Target, an outer-membrane lipoprotein carrier protein from a Betaproteobacteria bacterium: MKKAWAILVMASGLWISSSVRADPIERMIESLATTQSLSAEFRQVTSSKSARVRTASGVFYVSKPGLLRWEIRQPYPQLQILNSREFWLVDADLAQASVRSVEAANLSGIAALLLNTNVLTREQLLARYQFSVAGERDGVIWIGVVPRQAEPGIARLMMGLDSDSMISRFEIHDSLGQVTRIELTKIFKNIAIDAALFQYTPPRGMSVLRQ

Starting nanobody (VHH): QVQLQESGGGLVQAGGSLTLSCAVSGLIFRNSYLGWFRQAPGKEREFVAAIFRSDDSTYYTDSVKGRFTISRDNAKNTVFLQMNSLKPEDTAVYYCAAFNYVTPLLLFGSDVFDYWGQGTQVTVSS

Computed backbone of the complex, before any changes:
């Protein structure tokens, strides 16, 4: 009887040692929860079995609550702005834009994760998405994100978490069989970001589709 | 408004051919997909083919590769689906669809395809 209790105590001690290693999914959730703002440069590469590789690069901004700017600078400019009222898509080379209300759109993928961590509890987030550790490669731990409800054009999302708990890589599989890989660099968390970056006023002469 | 209008559907015997057309009106962005989906009775809508406007890259579901060809005419803003060697399994309502490519980080669920046509029936008799 005393030897059985000693084994149980040693197993409990091993359990305490195991709890020192933070669960990668919990590290990701904590990283999202503690990020009020973020700026980064990005490079994205889209590939498929049947098409040439496409690349794009630019800058990315997030400010909670619900502010996002995705600015492609290369190979040609495209601007996407989400704020509390509207979502803008701008193609300046073609003098074209579209706008829709935020209420008219369901956010999905990483945008929903970035924006919902302020609004949803942990339990609500886990009810909407399934998270799983997919392994470690390229110096990061990869976490899969799968929506629990089927949606048209569903993307499978993978997020790469580095040793500093920075989410710096993304991999998206879309319904067209494309894979988009995104790397963030020059990442600055919790810095002051000019609020004007999350507003858009179309210049005169721009064709605007209001949805 | 963006509008999509399909045409070219009909009844055809197995082994035959049809060409579907989709006229697109309204704003067209550089980073957009134009494509075809189909829905057979009692089944969910499925992807058939797409073309990326920026570089004319094409995409096909496996069951149509080598038989179907997607193309477009920039001057008329029209997308085509050439369907050859048709099989009874190809019987469906065919929908033209378009969406603006957004960064995958801003994917909207049902908004991945922003615009849909009304559909055109293709019936392949055995």

The site is a hydrophobic cavity lined by target residues such as Leu68, Trp70, Phe87 and Phe170, with charged Arg54, Asp91 and Arg100 around it. The binder's CDR3 reaches into this cavity, while CDR1 and CDR2 meet the surrounding strands and loops. Numbering is sequential along each chain and follows no antibody scheme. All structures and binding effects here are computed from a model's assessment of the interface, not measured.

### Step 1: positions 31 and 114

Asn31→Ile with Asp114→Gln is computed to be unfavorable against the starting design. Binder Asn31 only grazes target Gln78, but Asp114 forms a salt bridge with target Arg100 that a neutral glutamine cannot reproduce. Losing that charge may be the cost, although the variant has no reliable pose to confirm it.

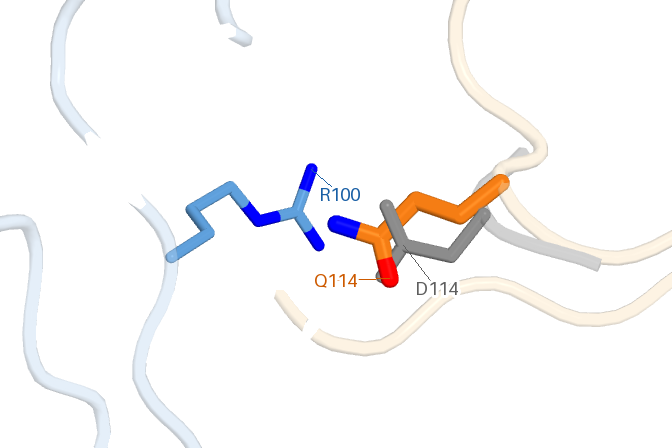
Asp114→Gln overlaid on the earlier pose near target Arg100, with the old side chain gray, the new one orange and the target blue. The close-ups each come from a single predicted structure, whose polar contacts are dashed; the text goes by what most predictions agree on, which may be fewer bonds.

### Step 2: positions 102 and 109

With Val102→Trp and Gly109→His, predicted affinity decreases. Binder Val102 rests against target Gln80 and Phe87, and Gly109 makes a backbone hydrogen bond with target Asn106. Both replacements add considerable bulk to CDR3, so crowding is plausible, but the model cannot place this variant confidently.

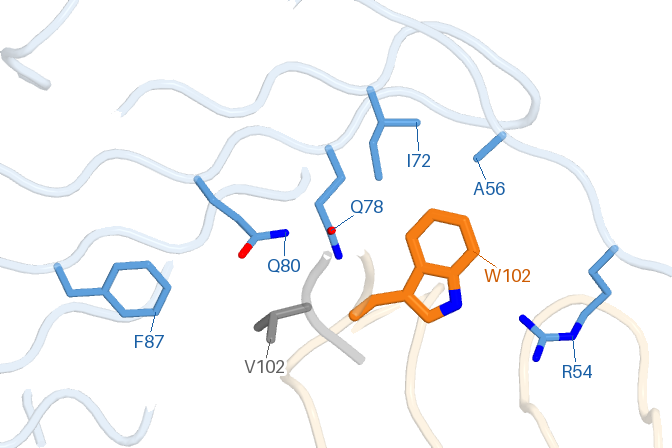
Val102→Trp among target Ile72, Gln78, Gln80 and Phe87.

### Step 3: positions 33, 105 and 106

Tyr33→Gln, Leu105→Phe and Leu106→His together lower predicted affinity. In CDR1, Tyr33 hydrogen-bonds to target Arg54 and Gln178, while the CDR3 leucines contact the cavity wall, including target Trp70 and Leu68. No dependable pose emerges. A polar histidine could be a poor match for that greasy wall, though any of the mutations may be responsible.

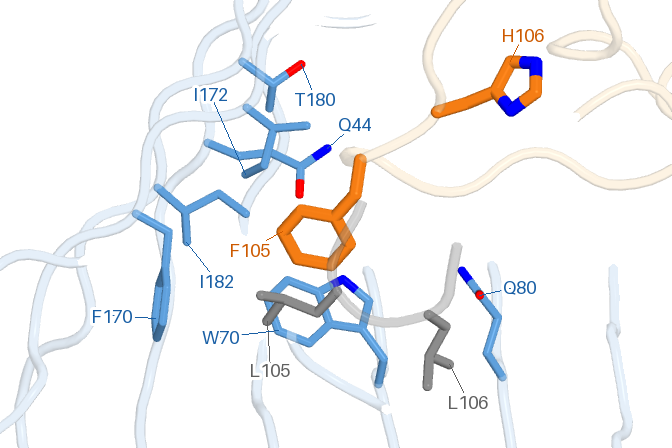
Leu105→Phe and Leu106→His overlaid on the earlier pose, with target Trp70, Gln80 and Phe170.

### Step 4: positions 27 and 29

Leu27→Asn plus Phe29→Ser leaves predicted affinity about the same. Binder Phe29 lies across target Leu89 and Gln96 through Ser98, whereas serine hydrogen-bonds to target Asp91. As the pose shifts, binder residue 27 moves from target Gln96 and Leu209 to Leu94, and binder Arg30 loses its salt bridge. Gains and losses seem to cancel, and the starting design stays.

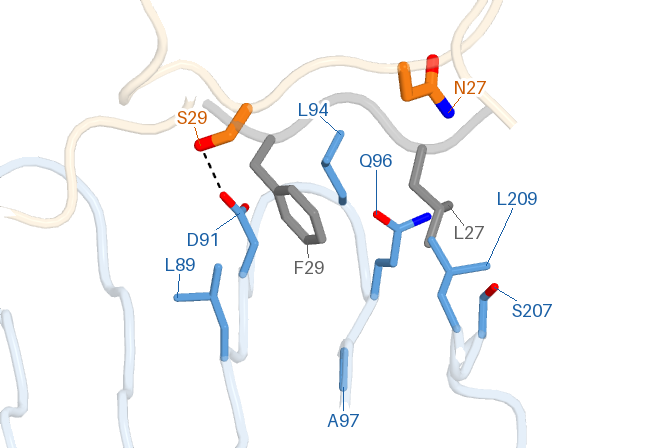
Phe29→Ser and Leu27→Asn near target Leu89, Asp91, Leu94 and Gln96.

### Step 5: positions 104, 110 and 111

Pro104→Leu, Ser110→Gly and Asp111→Ser bring a large increase in predicted affinity. Where the proline touched target Ile172 and Thr180, the leucine settles against target Leu68, Gln80 and Phe87, and its backbone hydrogen-bonds to Gln80. Binder residue 111 trades its salt bridge with target Arg100 for a backbone hydrogen bond to target Ala105, while residue 110 stays marginal.

The pose changes too, with binder Thr103 now bonding to target Gln44 and binder Leu105 leaving target Trp70 for Phe87. Removing a proline and adding a glycine may free CDR3 to fit the cavity better, but no single mutation can be credited. This becomes the best design so far, and all three carry forward.

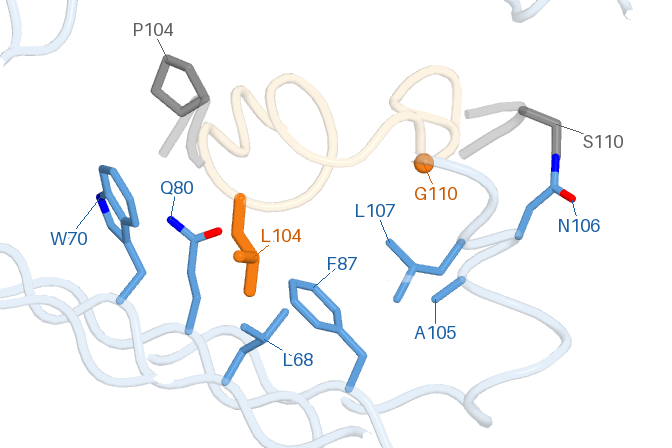
Pro104→Leu and Ser110→Gly near target Leu68, Gln80, Phe87 and Asn106, with the old binder overlaid on the new pose.

### Step 6: positions 55, 101 and 103

The combination of Asp55→Thr, Tyr101→Asn and Thr103→Asp is computed to be strongly unfavorable. Binder Asp55, in CDR2, pairs with target Arg52, Tyr101 bonds to target Thr180, and Thr103 contacts target Gln44 and Trp70. The variant's placement is uncertain, but removing a salt bridge and putting a charge beside the tryptophan could both be costly.

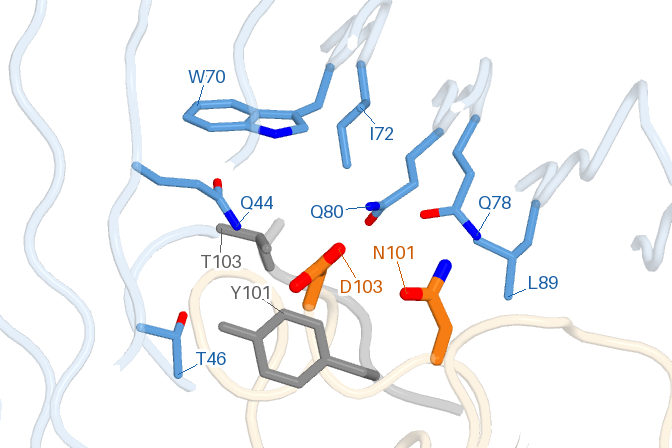
Thr103→Asp and Tyr101→Asn with target Gln44, Trp70 and Gln80.

### Step 7: positions 29, 103 and 108

After Phe29→Ser, Thr103→Ile and Phe108→Gly, predicted affinity falls sharply. Binder Ser29 again finds target Asp91, but Ile103 has no hydroxyl for target Gln44 and holds no stable contact in the altered pose. Glycine removes the ring that sat against target Phe60, Leu68 and Ala111. Since Ser29 was tolerated in step 4, albeit in another background, the CDR3 mutations are the likelier cause.

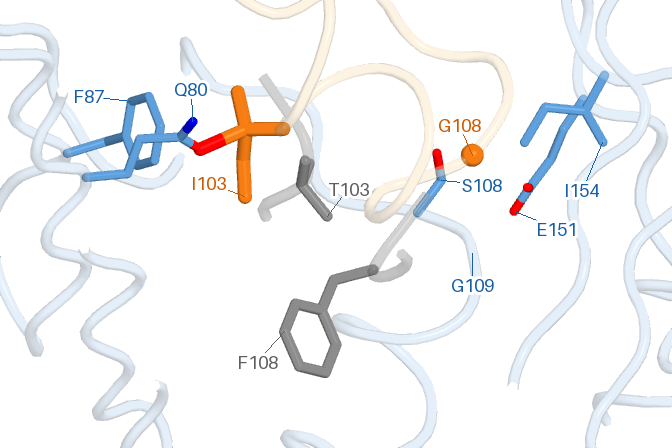
Phe108→Gly and Thr103→Ile near target Gln80, Phe87 and Ser108, with the old binder overlaid on the new pose.

### Step 8: positions 29 and 104

Phe29→Ile with Leu104→Phe greatly decreases predicted affinity. Binder Phe29 covers the target strands around Leu89 and Gln96, and Leu104 fits among target Leu68, Gln80 and Phe87. Both replacements remain hydrophobic, which suggests that shape matters, though there is no trustworthy pose to show how.

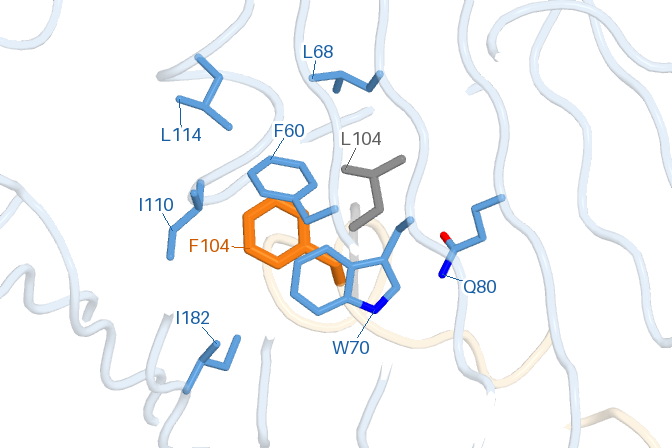
Leu104→Phe among target Phe60, Leu68, Trp70 and Gln80.

### Step 9: positions 27 and 108

Leu27→Ile and Phe108→Asp are computed to be very unfavorable together. Binder Ile27 keeps target Gln96 and adds Ser207 and Leu209. Binder Asp108 abandons the hydrophobic patch at target Phe60 and Leu68 to pair with target Arg100, and binder Leu104 loses its hold on target Leu68 and Gln80. The new salt bridge apparently cannot repay the lost cavity packing.

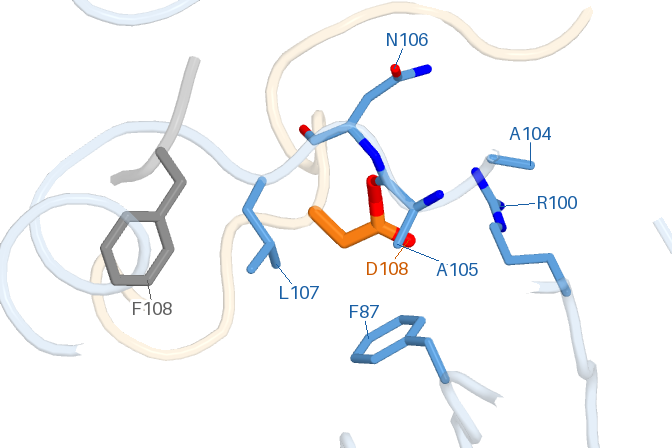
Phe108→Asp near target Phe87, Arg100 and Ala105, with the old binder overlaid on the new pose.

### Step 10: positions 107 and 113

With Leu107→Ser and Phe113→Ser, predicted affinity goes down. Binder Leu107 leans on target Phe170 and Ile172, and Phe113 on target Gly153. Neither serine keeps a lasting contact, probably because both are too short and polar. The binder also shifts, pulling its Thr103 off target Gln44 and Trp70.

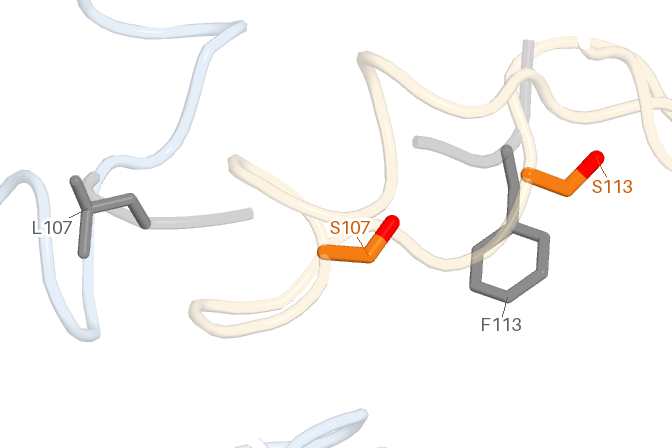
Leu107→Ser and Phe113→Ser, with the old binder overlaid on the new pose and no target residue close enough to draw.

### Step 11: positions 30, 59 and 101

Arg30→Leu, Tyr59→Gly and Tyr101→Gln cause a steep drop in predicted affinity. Binder Arg30 forms a salt bridge with target Asp91, Tyr59 hydrogen-bonds to target Arg54, and Tyr101 to target Thr180. Disturbing polar contacts in every CDR at once may be too much, but the variant cannot be positioned reliably.

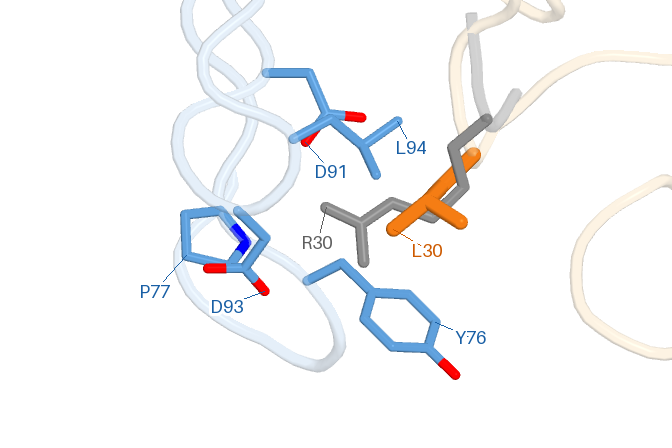
Arg30→Leu beside target Tyr76, Asp91, Asp93 and Leu94.

### Step 12: positions 101 and 107

Pairing Tyr101→Thr with Leu107→Phe is computed to be unfavorable. The threonine loses the bond to target Thr180, and binder residue 107 moves from target Phe170 and Ile172 to Phe60 and Leu114. The ring finds hydrophobic partners, but perhaps at its neighbors' expense, since binder Thr103 lets go of target Gln44 and Leu104 stops packing against target Gln80.

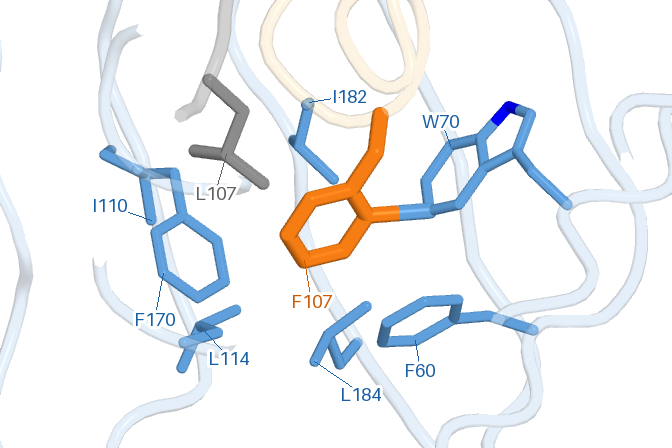
Leu107→Phe among target Phe60, Leu114 and Phe170, with the old binder overlaid on the new pose.

### Step 13: positions 29 and 102

With Phe29→Arg and Val102→Leu, predicted affinity increases. Binder Arg29 exchanges the ring's packing for a salt bridge to target Asp91 and a hydrogen bond to target Ser98, which plausibly suits this acidic edge. The longer Leu102 keeps target Gln80 and Phe87 and also reaches target Leu89, previously covered by binder Phe29.

Nearby, binder Leu104 gains target Trp70 and Phe113 gains target Phe87. The mutations may complement each other, though neither is tested alone. Both join those from step 5 in the best design so far.

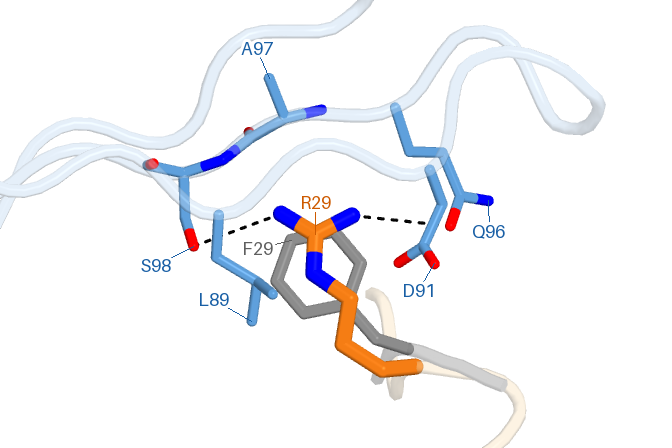
Phe29→Arg with target Leu89, Asp91 and Ser98.

### Step 14: positions 104, 109 and 113

Leu104→Asp, Gly109→Asp and Phe113→Ile are computed to be highly unfavorable. Binder residue 104 leaves target Leu68, Trp70 and Gln80 to pair with target Arg54, as might be expected of a charge avoiding a nonpolar pocket. Binder Asp109 gains a hydrogen bond to target Asn106, but in the rearranged complex Ile113 has no steady partner and Arg29 loses target Asp91.

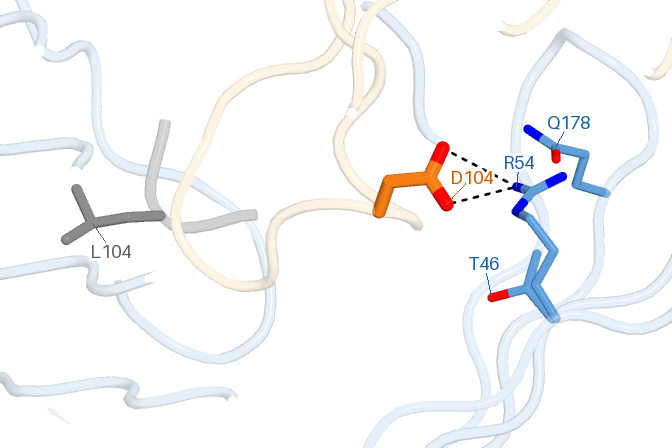
Leu104→Asp near target Thr46, Arg54 and Gln178, with the old binder overlaid on the new pose.

### Step 15: positions 33, 107 and 111

Tyr33→Trp, Leu107→Lys and Ser111→Ala reduce predicted affinity by a wide margin. Tryptophan still touches target Leu176 but lacks the tyrosine's hydrogen bonds to target Arg54 and Gln178. Lysine bonds to target Thr180, giving up the leucine's place among target Trp70, Phe170, Ile172 and Ile182, probably a poor trade. In the shifted pose, binder residue 111 also loses its backbone bond.

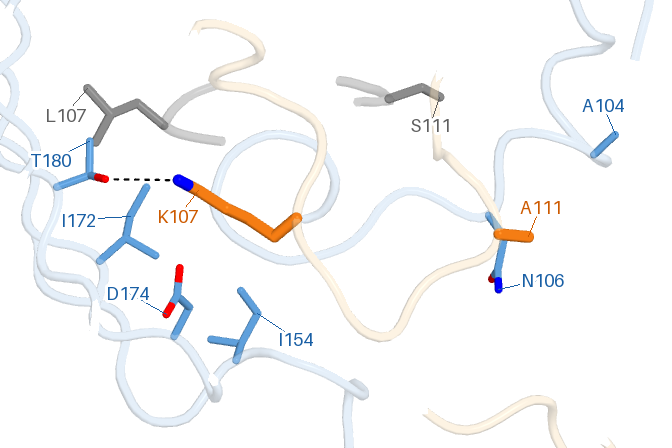
Leu107→Lys and Ser111→Ala near target Asn106, Ile172 and Thr180, with the old binder overlaid on the new pose.

### Step 16: positions 101 and 108

On making Tyr101→Phe and Phe108→Gly, predicted affinity decreases greatly. Without its hydroxyl, binder residue 101 no longer bonds to target Ser175. Binder Gly108 makes a backbone bond to target Ser108 but cannot replace the ring against target Phe60, Leu68, Ala111 and Leu114. The parallel with step 7 suggests that this ring is an anchor.

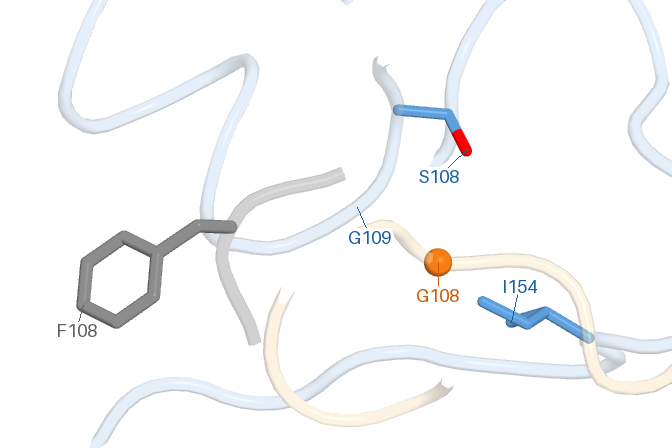
Phe108→Gly near target Ser108, Gly109 and Ile154, with the old binder overlaid on the new pose.

### Step 17: positions 103, 106 and 113

Thr103→Lys, Leu106→Asn and Phe113→Arg make a combination computed to be strongly unfavorable. Binder residue 103 loses target Gln44, Trp70 and Ile182, and residue 106 loses target Ile172. Where the phenylalanine lay against target Phe87, Ser98 and Arg100, arginine brings a positive charge close to Arg100, likely adding repulsion to the lost packing.

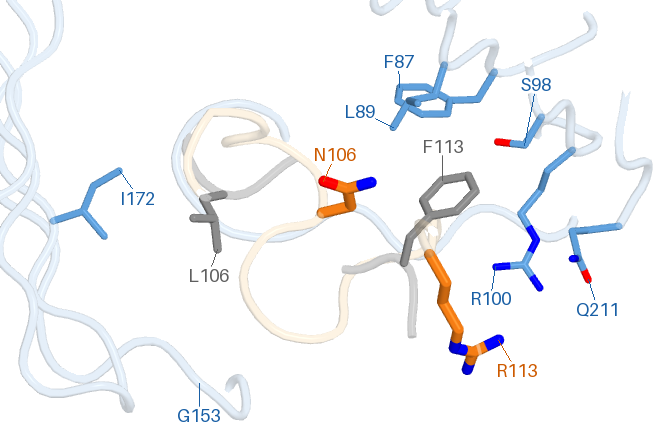
Phe113→Arg and Leu106→Asn with target Phe87, Arg100 and Ile172.

### Step 18: positions 27, 106 and 113

With Leu27→Lys, Leu106→Ala and Phe113→Tyr, predicted affinity is much lower. Binder Lys27 only brushes target Gln96, Ala106 no longer reaches target Ile172, and Tyr113 loses the phenylalanine's contacts as the pose moves. Alanine's small size could explain its loss, but the contacts do not explain why tyrosine disengages.

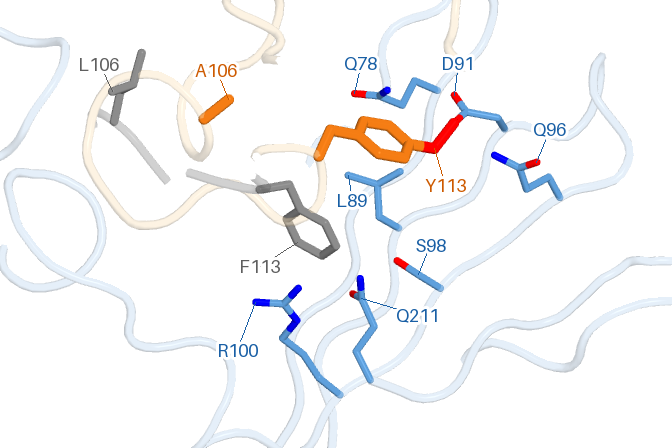
Phe113→Tyr and Leu106→Ala with target Leu89, Ser98 and Arg100.

### The resulting design

The overall best comes from step 13 and carries Phe29→Arg, Val102→Leu, Pro104→Leu, Ser110→Gly and Asp111→Ser. Its predicted affinity is far higher than the starting design's, and its interface is modelled with moderate confidence.

Final sequence: QVQLQESGGGLVQAGGSLTLSCAVSGLIRRNSYLGWFRQAPGKEREFVAAIFRSDDSTYYTDSVKGRFTISRDNAKNTVFLQMNSLKPEDTAVYYCAAFNYLTLLLLFGGSVFDYWGQGTQVTVSS

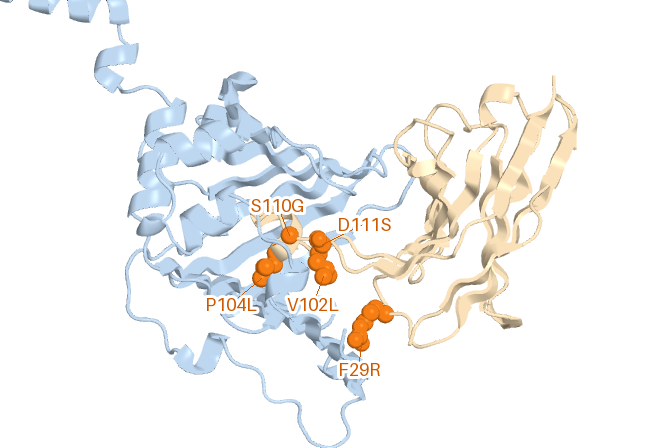
The final complex, with the target pale blue, the binder pale orange and side chains that differ from the start as orange spheres.

### What the target wants

The predictions favor a hydrophobic CDR3 in the cavity, with leucines at binder positions 102 and 104 through 107, and phenylalanines at 108 and 113. Binder Thr103 supplies a hydroxyl for target Gln44, and small, neutral residues at 110 and 111 may help the loop settle.

Around the rim, they favor binder arginines at 29 and 30 facing target Asp91 and Asp93, and tyrosines at 33, 59 and 101 that combine packing with hydrogen bonds.

Because the mutations come in groups, advice on single positions is an inference. Still, the predictions argue against charges at binder positions 103, 104, 107 and 108, larger aromatics in place of the cavity leucines, trimming the hydrophobic anchors to glycine, alanine or serine, and a positive charge beside target Arg100.